Q: What is the target?

A: A DUF4376 domain-containing protein from Rhodospirillales, possibly just one domain of it.

Q: The target sequence is: MPTITKIAKLTSPLRQIRFEAERRITKGIFVNGSPFRCDEVSSQRVGEIVQAFADELIDEDGVRFATAAGVLMTLTSEAQARLIFDAMRHYRQACLAVSAQLQTDPPTVISDDAHWPVPESVTV

The starting binder, a 68-residue minibinder, is: SPKNLDNLSEEEKAQYLAALDLIKFEKALYKKRKKDPDLSEEEKQEIKESYGAQIAEEEAQVKKLEAK

A model of the two together, with the target as the first chain:
Amino acid sequence: MPTITKIAKLTSPLRQIRFEAERRITKGIFVNGSPFRCDEVSSQRVGEIVQAFADELIDEDGVRFATAAGVLMTLTSEAQARLIFDAMRHYRQACLAVSAQLQTDPPTVISDDAHWPVPESVTV
Amino acid sequence: SPKNLDNLSEEEKAQYLAALDLIKFEKALYKKRKKDPDLSEEEKQEIKESYGAQIAEEEAQVKKLEAK
């Protein structure tokens, strides 16, 4: 279904670059080999889990979370949660930095992987 | 109360269980943060609205999955 892609191509290259960055951020990083979204909501949720560990609100049973593919995992420490959170933030920031750079001199093929960061991979 | 999860896919079951845990800890975080004596009235209102919106969205997702 190319309708949304066609609409994006009718907009300015700057909007197309921002769309591409958000698409990659949403596709996200890998946690234990499974895709994990790095959009603002997902990042906020993981940040809250980090805070809940820091405030000692999470007991030894931990907290369950799910990847984009529906793989359920359990975090049992602040260190595990922070490892994921830091990777999400780094990847999101890298994608936004590329977006800003490309907007100054838009390329012909915006979606070329060579322009964009490689997703991080975290094991917890 | 427990719901019959047999109608959910494995992905939906994972989302459901993860959402239950997230709601629990967001509520606990909110209870702790609203008691901070250093918060202004504006900051208290912002925290209430932010946590309220997040929890409401997640509770709506849980209800949607429970209705299947």

Where does it sit?

A: Its first helix lies across a target helix and the neighbouring loop and strands, while its second reaches target Q44, R45 and E48. All structures and outcomes here are computed, with no experiment behind them. Each candidate carries replacements in the binder and is compared with the reference, the best design so far.

Q: Would Q15E bind better or worse than the reference?

A: Far worse, by prediction. Q15, on the first helix, only grazes target A66, yet the candidate has no reliable pose. So slight a contact does not explain that.

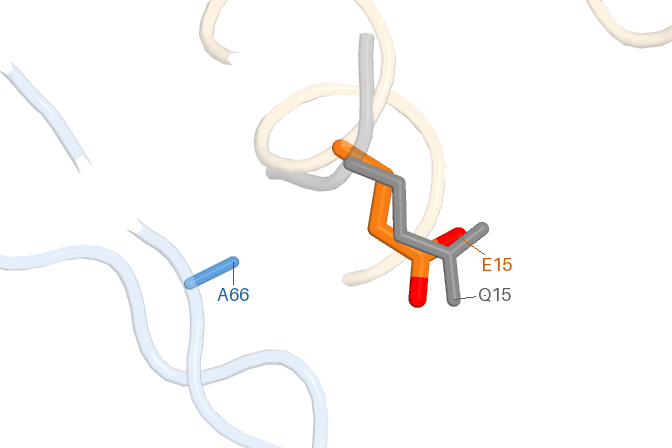
Q15E on the reference pose near target A66, with the old side chain gray, the new orange and target residues blue. Each close-up shows one of several predicted models, with close polar atoms joined by dashes; the description keeps to bonds found in a majority of the models.

Q: How would binding shift with L22I?

A: It would probably weaken sharply. L22 rests against target R45, and with isoleucine no dependable pose emerges. Branching next to the backbone may fit this helical position poorly.

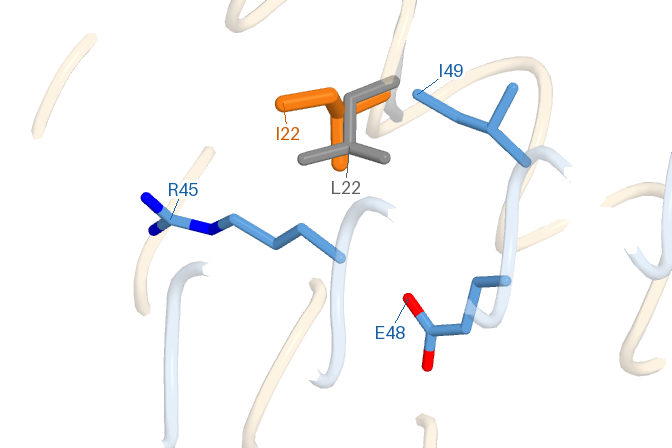
L22I on the reference pose, with target R45, E48 and I49.

Q: Do A18M, L22Y and E58Q improve recognition?

A: No, predicted recognition is much worse, with no trustworthy pose. They enlarge the side chains facing target F65 and R45 and remove the charge behind E58's salt bridge to target R45. No single replacement can be blamed.

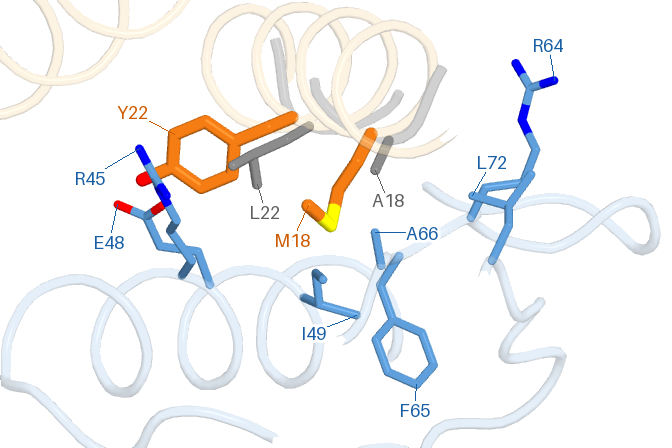
A18M and L22Y on the reference pose, with target R45, E48 and F65.

Q: What do F25Y and A28T do to binding strength?

A: Computed strength drops steeply, and the pose is uncertain. F25 lies against target L57, I58 and V63, and A28 against target L57. Both replacements bring hydroxyls to a greasy patch, which may be unwelcome.

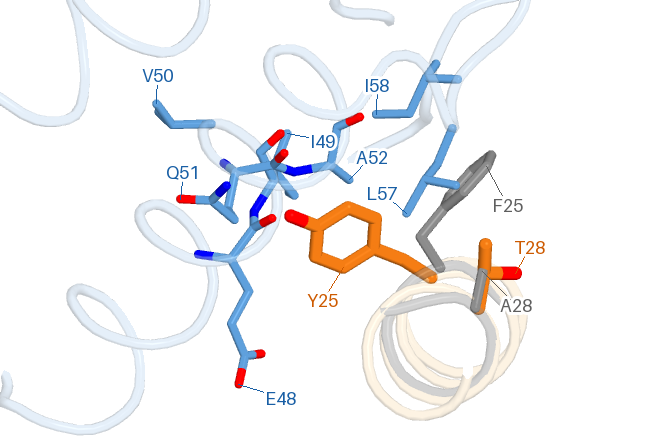
F25Y and A28T on the reference pose, with target A52, L57 and I58.

Q: How would a binder carrying A14I and A18Y fare?

A: Likely far worse than the reference, with no convincing placement. A14 meets target G70 and L72, and A18 meets target F65. Enlarging both alanines may hold the helix off the surface.

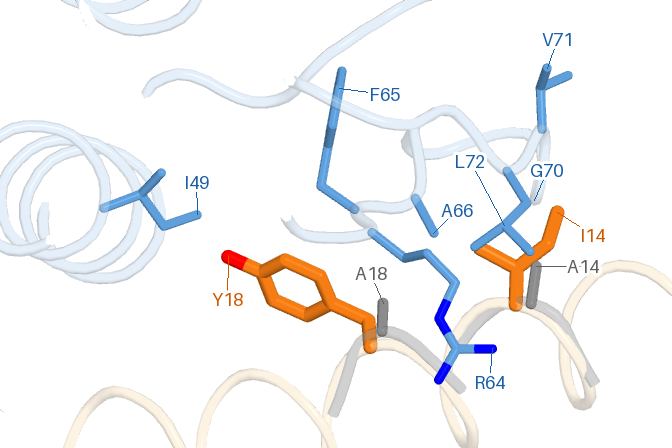
A14I and A18Y on the reference pose, with target F65, G70 and L72.

Q: With K32V, I47L and Q54M, would it hold on more firmly?

A: No, much less firmly in the model, which finds no reliable pose. The set removes K32's salt bridge to target D55 and Q54's hydrogen bonds to target Q44 and E48; I47 has no steady contact. Their effects cannot be separated.

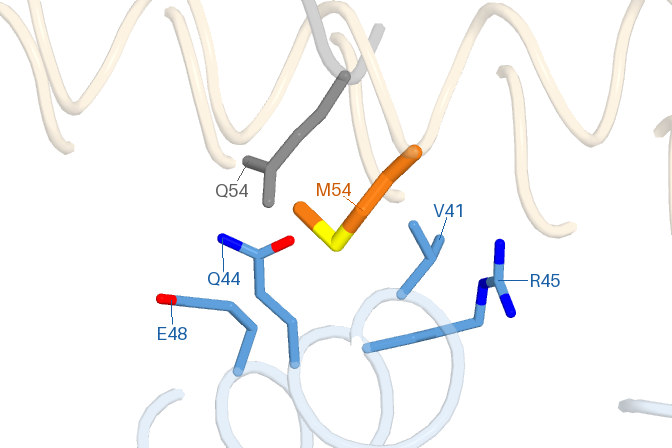
Q54M with target Q44, R45 and E48.

Q: Would A14R, L29V and Q54Y bind better or worse?

A: Far worse, as predicted, and without a settled pose. Besides enlarging positions 14 and 54, they shorten L29, which spans target E48, Q51, A52 and L57. Crowding or lost packing could be responsible.

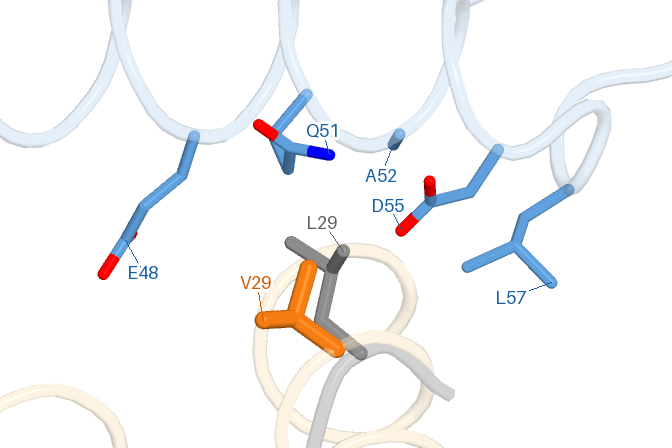
L29V on the reference pose, with target E48, Q51, A52 and L57.

Q: How would binding shift with F25L?

A: It would probably strengthen. Phenylalanine contacts target L57, I58 and V63, whereas leucine settles against target E48, I49 and A52. The smaller hydrophobic side chain seems to fit the target helix better, although K32 loses its salt bridge. This becomes the reference.

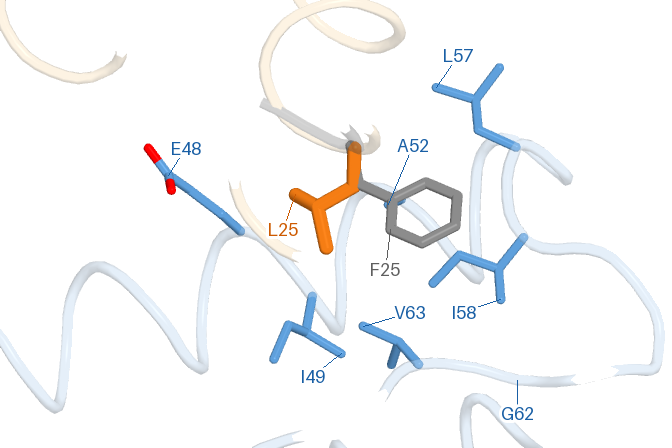
F25L with target E48, I49, A52, L57, I58 and V63.

Q: Do E11A and L22Y improve recognition?

A: Yes, predicted recognition improves. Alanine loosens position 11's contact with target G70. Tyrosine keeps leucine's packing on target R45 and adds a hydrogen bond to target E48, while Q54 loses its bond to target Q44. The new bond plausibly helps, but neither replacement is tested alone. Both carry forward.

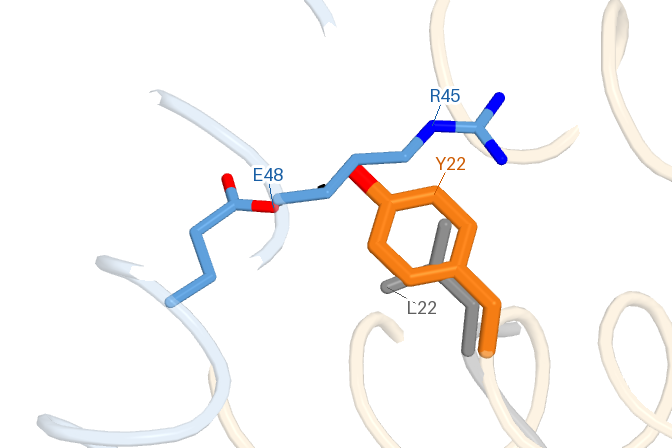
L22Y with target R45 and E48.

Q: What is the impact of A14R by itself?

A: Expected binding strength falls greatly. A14 sits against target L72, and arginine leaves no dependable pose. A long, charged side chain probably suits this close hydrophobic contact badly.

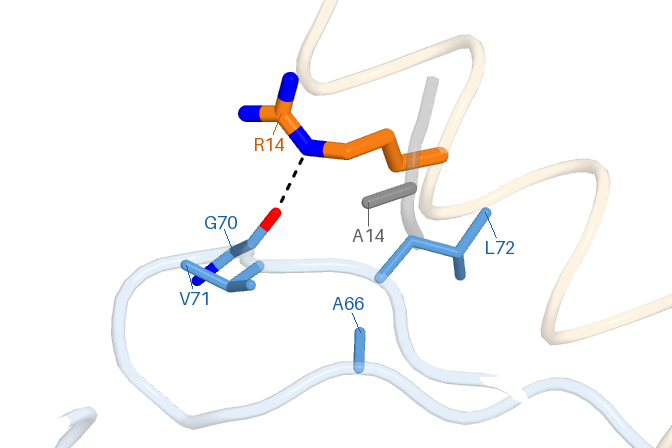
A14R with target A66, G70 and L72.

Q: How would L17Q fare?

A: Likely worse than the reference. Glutamine touches target R64 and L72 just as leucine does, and Q54 regains its bond to target Q44. Presumably a polar amide covers those side chains less favorably than leucine.

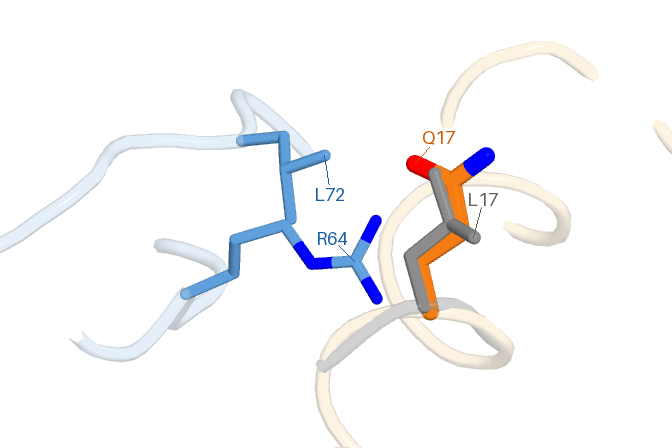
L17Q with target R64 and L72.

Q: Would E26H and L29Y give a firmer hold?

A: No, a much weaker one is predicted. H26 trades repulsion from target E48 for a hydrogen bond, and Y29 bonds to target D55 and the backbone of target Q51 and A52. But Y22, L25 and L29's position lose interactions with target E48, and A28 leaves target L57. The new bonds apparently cannot repay that disruption.

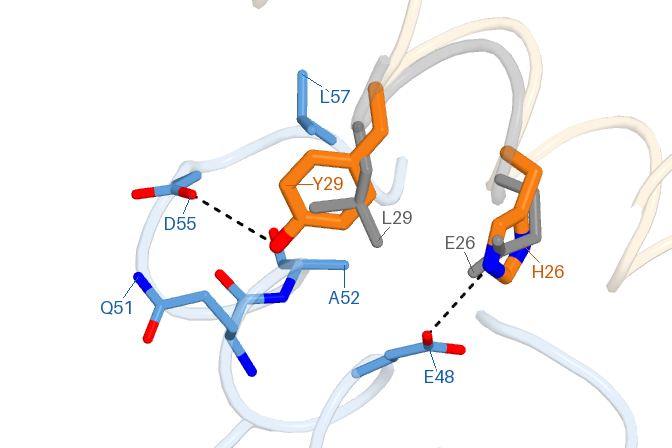
E26H and L29Y with target E48, Q51, A52 and D55.

Q: Would E10M and L17I bind better or worse?

A: Worse, according to the prediction. Position 10 only brushes target G70 either way, and I17 keeps leucine's partners, target R64 and L72. Side-chain shape may matter, but the contacts do not show why.

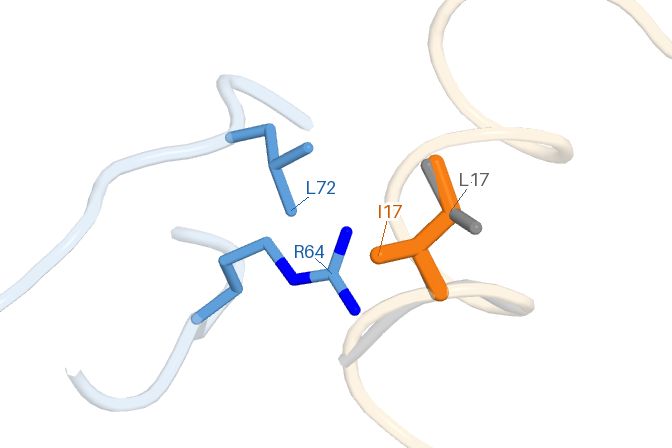
L17I with target R64 and L72.

Q: How would binding shift with L25S and Q54H?

A: It would likely weaken greatly. The binder adopts a different pose, with S25 skimming target T26, K27 and R37, and H54 against target R23. Losing leucine's packing on target E48, I49 and A52 may remove an anchor, though histidine could contribute.

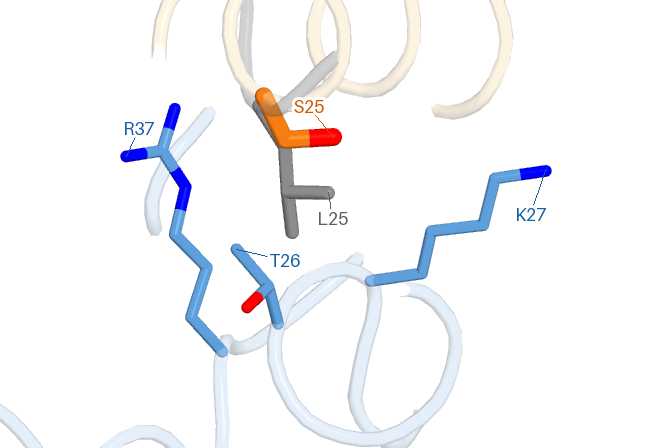
L25S, with the old binder laid onto the new pose, near target T26, K27 and R37.

Q: Do Y22N and E26I improve recognition?

A: No, modelled recognition worsens markedly. N22 scarcely reaches target R45 and lacks tyrosine's bond to target E48. I26 removes a repulsion but makes no steady contact. Packing gained elsewhere seems not to compensate.

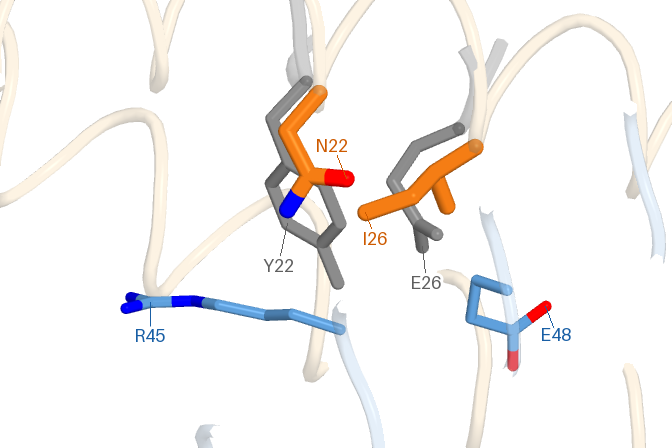
Y22N and E26I with target R45 and E48.

Q: What is the impact of D21A and Y22A?

A: Predicted strength decreases sharply, with no credible pose. D21 holds target R64 through a salt bridge and a backbone hydrogen bond, while Y22 engages target R45 and E48. Alanines can supply none of those polar bonds.

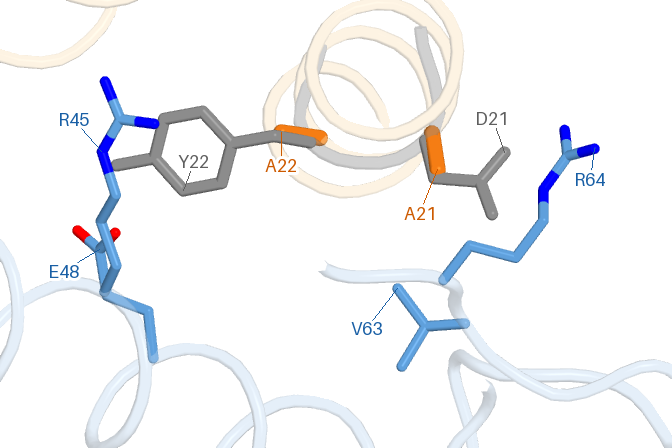
D21A and Y22A on the reference pose, with target R45, E48 and R64.

Q: How would Q15E, E26L and Q54M fare?

A: Likely better than the reference. L26 packs against target E48 where glutamate put like charges together, and M54 covers target Q44 and E48, which Q54 by now only grazes. Binder Y51 takes over from Y22 in hydrogen bonding to target E48, and L25 reaches target I58. E15 still just brushes target A66.

Less repulsion and more packing plausibly explain the gain, though credit cannot be divided. All three carry forward, including Q15E, which fares badly alone in the starting binder.

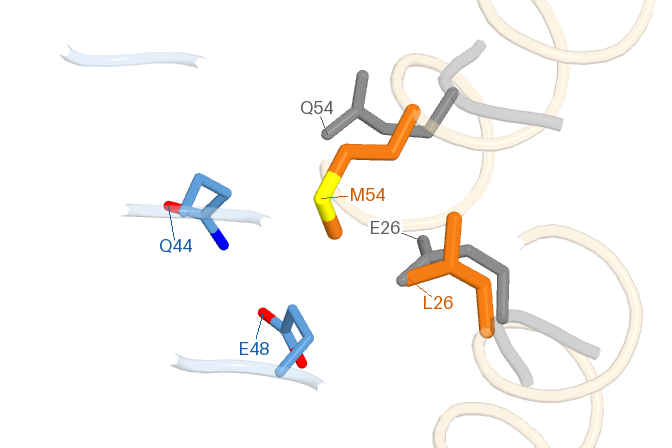
E26L and Q54M with target Q44 and E48.

Q: Would A18R make it hold on more firmly?

A: No, about as firmly, by prediction. Arginine keeps alanine's contact with target F65 and adds target A66 and R45, but brings its positive charge near that arginine's. The effects may cancel, and A18 stays.

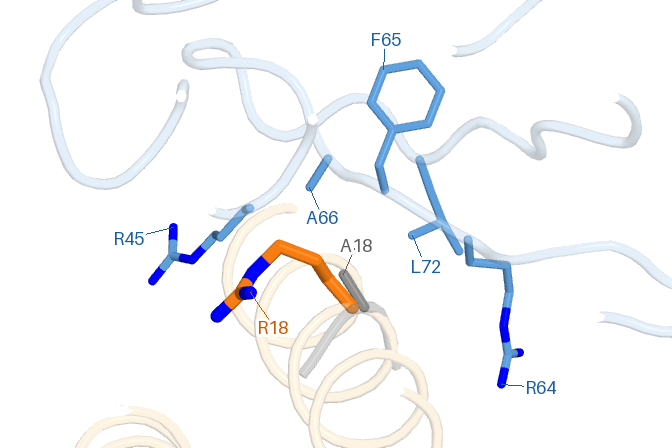
A18R with target R45, F65 and A66.

Q: Which design is best overall?

A: The one with E11A, Q15E, L22Y, F25L, E26L and Q54M. It is predicted to bind far better than the start, with a confidently modelled interface.

Its sequence is: SPKNLDNLSEAEKAEYLAALDYIKLLKALYKKRKKDPDLSEEEKQEIKESYGAMIAEEEAQVKKLEAK

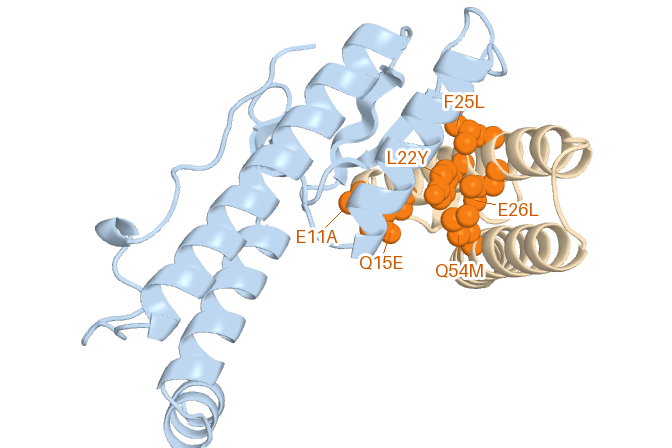
The final complex, target pale blue and binder pale orange, with side chains that differ from the start as orange spheres.

Q: What does this target want from a binder?

A: The predictions favor leucines at binder positions 25 and 29 against the target helix around A52, leucine at 17 against target R64 and L72, and a small residue at 14. They favor surrounding target E48 with Y22, L26, Y51 and M54, supplying packing and a hydrogen bond without an opposing acid. The best design also keeps D21 and E58 paired with target R64 and R45, and alanine suffices at 18.

They disfavor arginine at 14 and glutamine at 17. With less certainty, since those replacements come in groups, they disfavor hydroxyl-bearing residues at 25, small ones at 21 and 22, and tyrosine or valine at 29.